User: The target is a HEAT repeat domain-containing protein from the Asgard group: MTSDKILEFIKQLDPENDKIVRMRAAIGLGNFGEEATKAIPALINTLKNDESSKVREHAAKALGEIAKKVPETSIPQKLVDSMLDDPSESVRLIAAEALGELGEKAIPALSIVMCSEADLGVLEKTIETLGKIVETIGSEHQELSQSMITEIITVVKKHTVESLHLAAIDAILKIGEPAIKPLLKIFREEASKDVKTVIEIIFEKLAQKLGYRNKAALIRTHDY

The starting design is a 64-residue minibinder: SDDKEMRVVALQVIFPGLSKEEAEKIVDSHVEEWFEERKKNGEKGKPDPQEQRKFVARKMLALA

Folding the sequences together gives this model.
């Protein structure tokens, strides 16, 4: 019964079917979640090749929903391909959101996108998604937090766009106290006034968030 | 270059215990592999940095 319905949706993804039928099939397969793992190859093909950006969007969403609880290693790569290559900005951003549904498993793929993508919208979405994931998994990942802060600040160094800098600030605030020591190390070694200003803004906002009197008190507590 | 720095940092996110020197070797190897693929395919035009970024990204993701 469930298997028959999944097979029916897989058939409905065929390009000979109407766009609405294909889109509904992608949505339906996503709703089955991990039960629809047999649909992964068809959804990957749909994501890569369907002529409709709306159908490609729903294929990406479905892959994210299915992969939440399945150790499928090909889905992160295919979502990254879409984030980098899809001609539709909407599909690129939806693919990033779908990748984020994988939680901690998405971190390698999101980090790779940050070193590979010039599209500022995708970079902003990637940083936002990384921040949410790290906030969820907590501060027990000290080594990961250090590398992530370095990665985000390196993007800030490379791009002078205010919206990207704001996305970086917001993501680091979600990371929280684990970000302070990595930021202190970068700040002391950093030559760029603009990057130092971004880091000082982060210290001021973290001090307020964490209940310190000011950024000097925050720094003094963590400077050892 | 800037591309190498970003790729090294990304590898250190993927493999938190990886040294900078080890990550640099991996990045250099992937870039070298890209040029070898161009040579094998007879590509003679000016290298496209964006195609290199995509190739290297796929190689790094395969390690993850």

Where do they meet?

Advisor: On a mostly helical surface, where the target's nonpolar P108, A109, I112 and C115 are flanked by polar residues such as D81, S147 and E151. The binder contributes mainly helices 1 and 3. Structures and binding changes alike come from a model's assessment of each mutant, not from measurement. All mutations are in the binder, and residues numbered above 64 are the target's.

User: A64, in the binder's terminal loop, touches target P108. Does A64L undermine what the design already does well?

Advisor: No, it is predicted to build on it. Leucine keeps P108 and adds A109 and I112, probably burying more nonpolar surface, although binder Q12 loses a backbone hydrogen bond to S147. This mutant becomes the parent sequence.

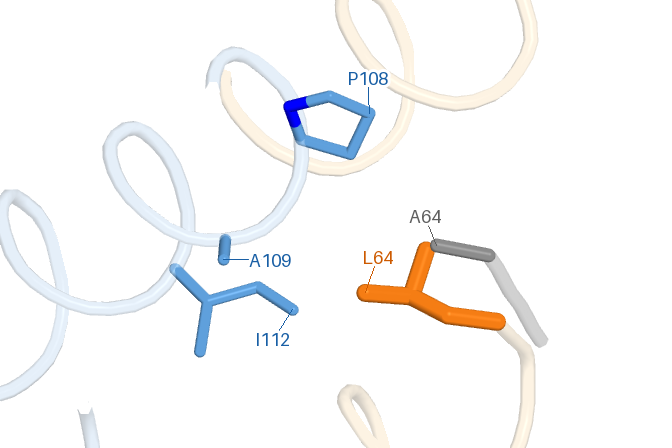
A64L beside target P108, A109 and I112, with the old side chain gray, the new one orange and target residues blue. Dashes in these pictures mark polar contacts in a single prediction; some don't hold up in repeat predictions, and the text doesn't count them.

User: L64 now covers those three residues. Would you keep or drop L64G?

Advisor: Drop it; predicted binding suffers badly. Glycine makes no lasting target contact, and binder M60 and L61 lose some packing too. Having no side chain likely leaves the patch uncovered and loosens this end.

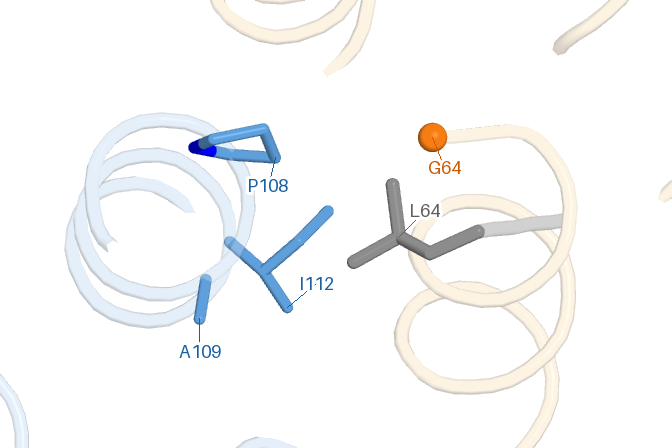
L64G with target P108, A109 and I112.

User: R7, in helix 1, rests against target C115. What would you expect from R7Y?

Advisor: Probably weaker binding. Tyrosine still touches C115, but binder M60 no longer does, and binder R53 approaches the similarly charged K158. The cost may therefore be indirect.

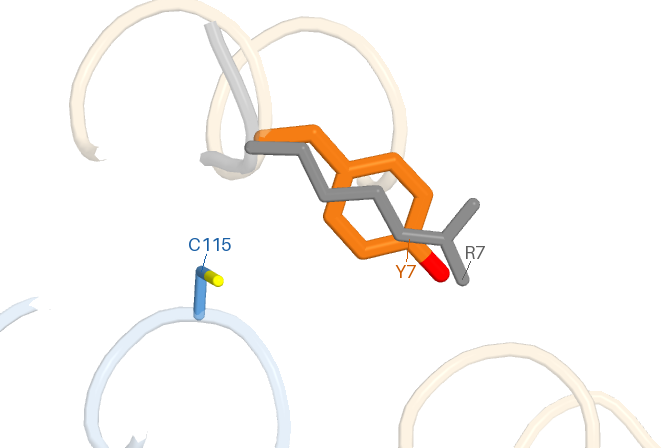
R7Y next to target C115.

User: Back at L64, against target P108, A109 and I112, is L64F an improvement over the parent sequence?

Advisor: No, it is a predicted step backward. Phenylalanine meets the same residues, so contacts alone don't explain it; the rigid ring may fit less snugly.

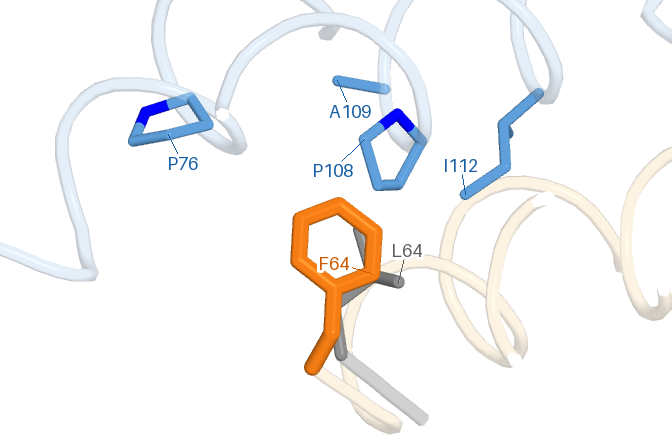
L64F among target P76, P108, A109 and I112.

User: R58, in helix 3, forms salt bridges with target D81 and D85. Can I order R58Y without losing binding?

Advisor: No, expect a large drop. The mutant can't be placed reliably on the target, so its contacts are unknown. Removing a positive charge beside two aspartates is a plausible cause.

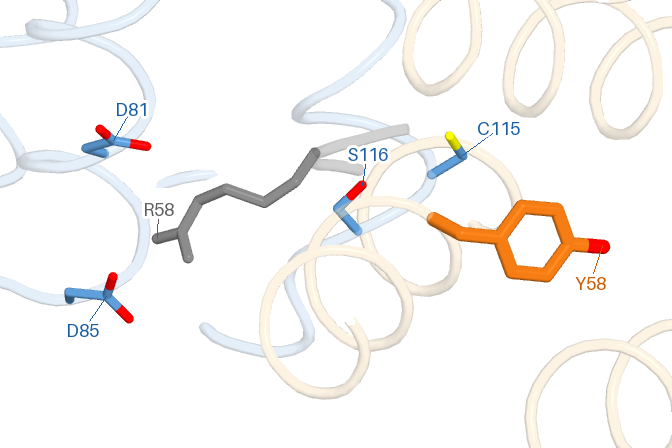
R58Y overlaid on the parent's pose, near target D81, D85, C115 and S116.

User: V9, in helix 1, touches target T150 and E151. Does V9A undermine the interface?

Advisor: No, modelled binding improves. Alanine keeps both and adds S147, while binder D2 gains a salt bridge to K157 and binder K54 loses one to D85. A smaller side chain may let the helix settle closer. V9A joins A64L in the parent sequence.

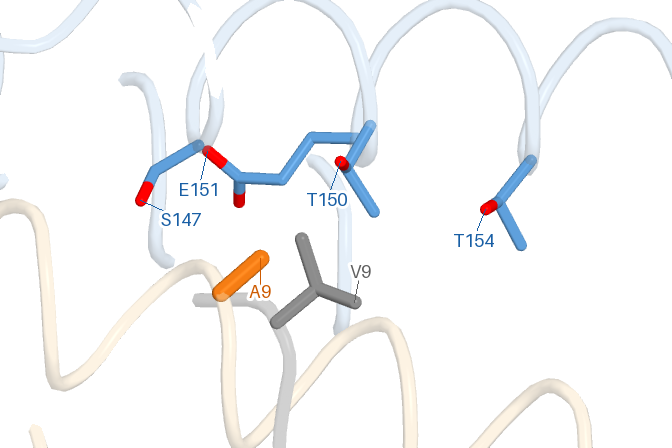
V9A facing target S147, T150, E151 and T154.

User: R7 still lies against target C115. Keep or drop R7I?

Advisor: Drop it; computed binding falls sharply. Isoleucine retains C115, but binder D2 and M6 lose contacts. Both replacements for R7 touch C115, so that contact doesn't explain arginine's advantage.

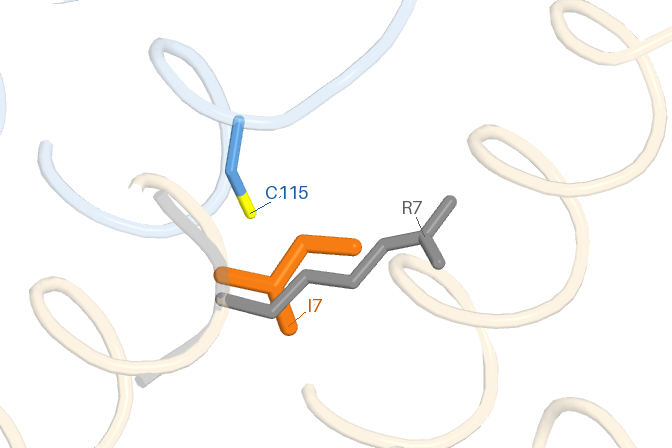
R7I beside target C115.

User: A9 sits against target S147, T150 and E151. What should A9I do to binding?

Advisor: It is expected to weaken it. Isoleucine trades S147 for T154, and binder D2 and D3 lose their salt bridges to K157 and K158. The added bulk plausibly displaces the start of the helix.

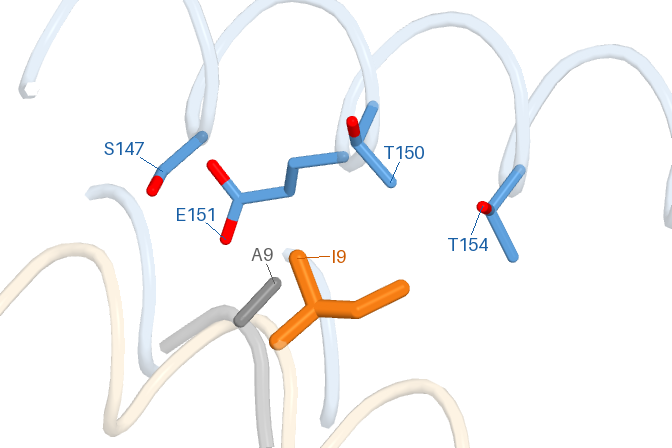
A9I with target S147, T150, E151 and T154.

User: L61, in helix 3, contacts target Q77, V80 and I112. Is L61E an improvement?

Advisor: No, the prediction is a long step backward. Glutamate makes a backbone hydrogen bond with Q77, but gives up V80 and I112 and lies near D81. Lost hydrophobic packing and charge repulsion probably both contribute.

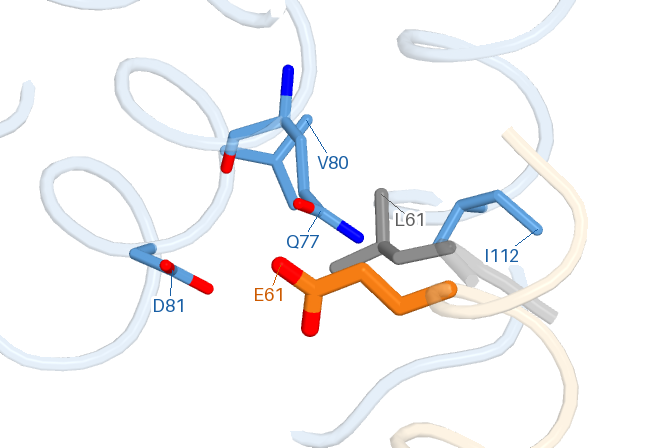
L61E amid target Q77, V80, D81 and I112.

User: L64 currently touches target A109 and I112. Can I safely order L64W?

Advisor: No, predicted binding drops steeply. Tryptophan reaches P76 and P108 and keeps A109, but leaves I112, and binder Q50 and K54 lose E117. It may be too large to sit where leucine does.

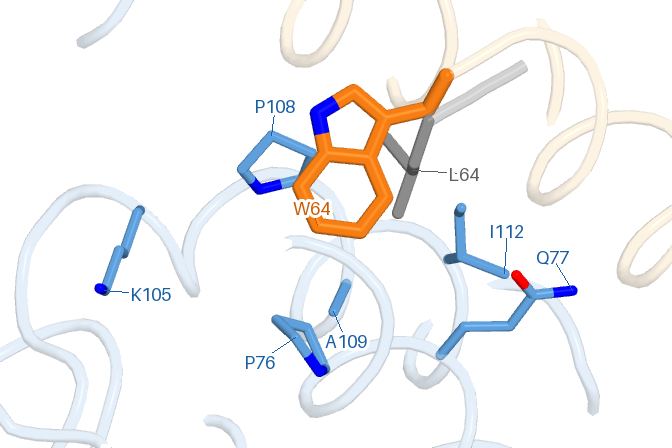
L64W near target P76, Q77, K105, P108, A109 and I112.

User: V13, in helix 1, nestles among target I107, S111, L144 and S147. Does V13I undermine that fit?

Advisor: No, it builds on it, with better predicted binding. Isoleucine keeps those neighbours and adds P108 and M148, suggesting its extra carbon fills spare nonpolar space. V13I enters the parent sequence.

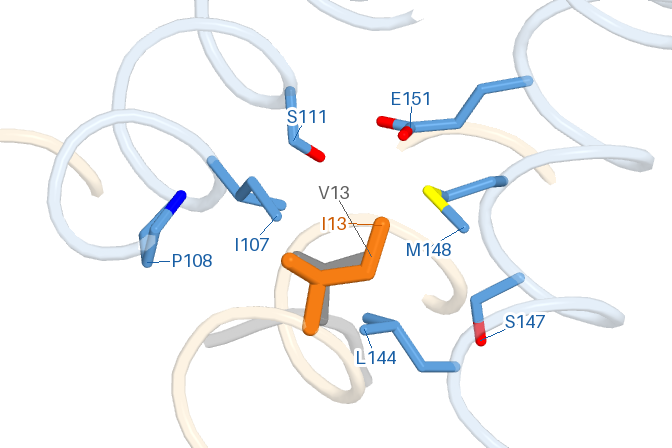
V13I among target I107, P108, S111, L144, S147 and M148.

User: A10, in the same helix, only grazes target S111, C115 and E151. Would you keep A10D?

Advisor: Drop it; modelled binding suffers greatly, and no dependable arrangement of the complex emerges. Aspartate might force a charge into a tight space near the negative E151.

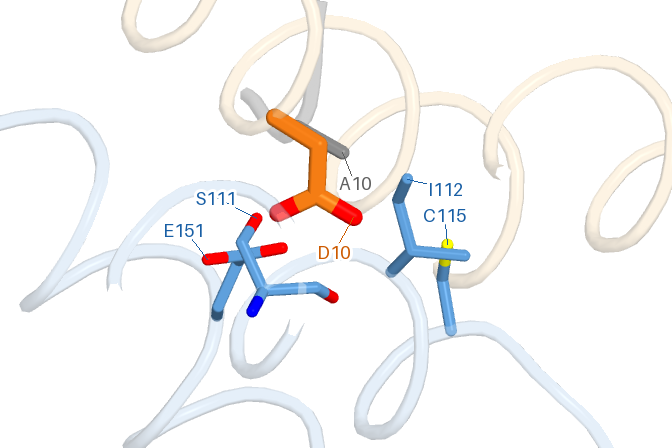
A10D overlaid on the parent's pose, by target S111, I112, C115 and E151.

User: A9 still faces target S147, T150 and E151. What do you expect of A9E?

Advisor: Much weaker predicted binding. Glutamate keeps those contacts and even hydrogen-bonds to S147, but its size, and perhaps its charge beside E151, seem to outweigh that.

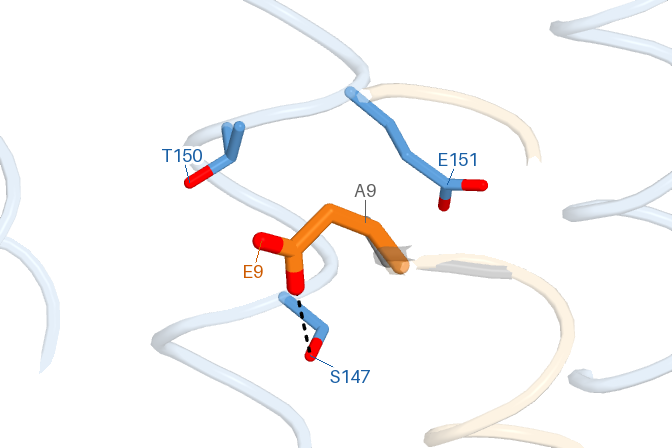
A9E against target S147, T150 and E151.

User: At that same alanine, is the uncharged A9Q an improvement?

Advisor: No, it is a large computed setback. Glutamine keeps T150 and E151 and hydrogen-bonds to T154, but leaves S147, while binder D2 loses its salt bridge to K157. Size, more than charge, best fits everything tried here.

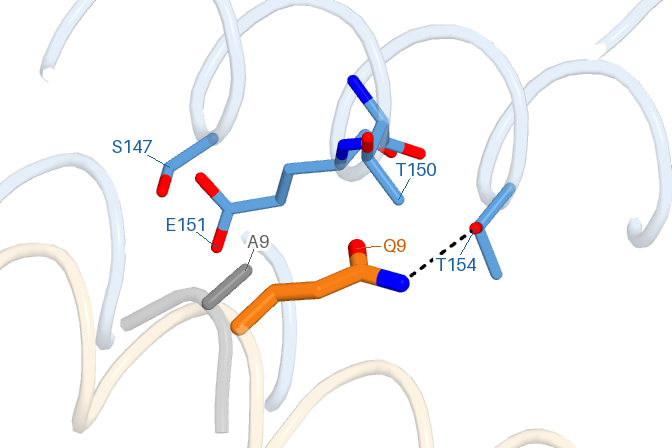
A9Q beside target S147, T150, E151 and T154.

User: M6, in helix 1, lies against target M114, C115, E151 and T154. Can I order M6L without losing binding?

Advisor: Yes, predicted binding holds about steady. Leucine exchanges M114 for V155 and keeps the rest, apparently a comparable hydrophobic fit. With no clear gain, the parent sequence retains M6.

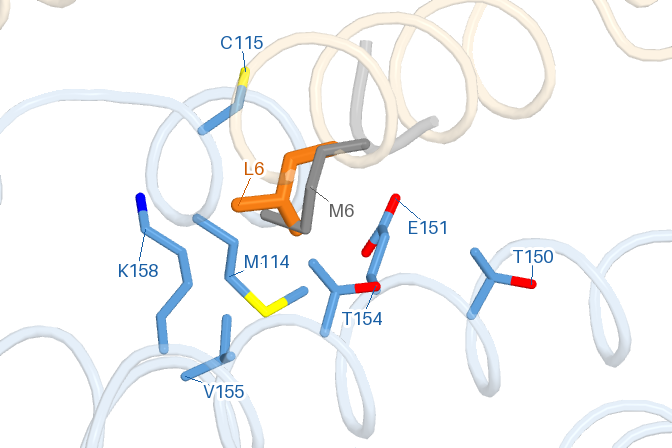
M6L with target M114, C115, E151, T154 and V155.

User: Which design comes out best?

Advisor: A64L+V9A+V13I, with a confidently modelled interface and far better predicted binding than the start: SDDKEMRVAALQIIFPGLSKEEAEKIVDSHVEEWFEERKKNGEKGKPDPQEQRKFVARKMLALL

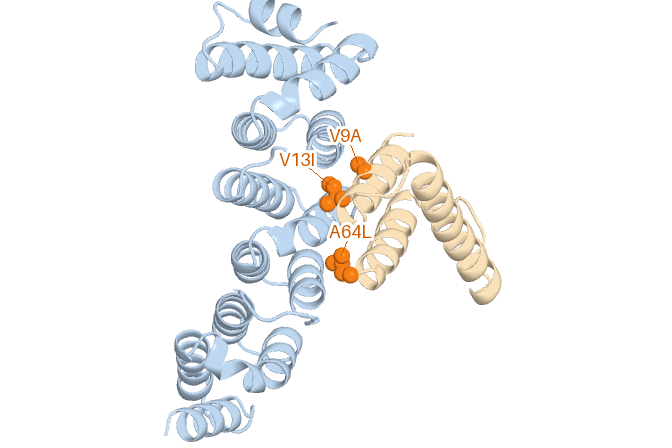
The final complex, target pale blue and binder pale orange, with the A64L+V9A+V13I side chains as orange spheres.

User: What does this target want from a binder?

Advisor: The predictions favor nonpolar side chains sized to each spot. On helix 1, that means a small alanine at 9 against target S147, T150 and E151, isoleucine at 13 reaching P108 and M148, and methionine or leucine at 6. At the other end, they favor leucines at 61 and 64 around target I112.

They also favor keeping R7 and R58, though neither makes a steady target contact in the final model, so the reasons remain uncertain. They disfavor larger residues at 9, even ones that add a hydrogen bond, glycine or aromatic rings at 64, and acidic residues at 9, 10 or 61, near the target's own E151 and D81.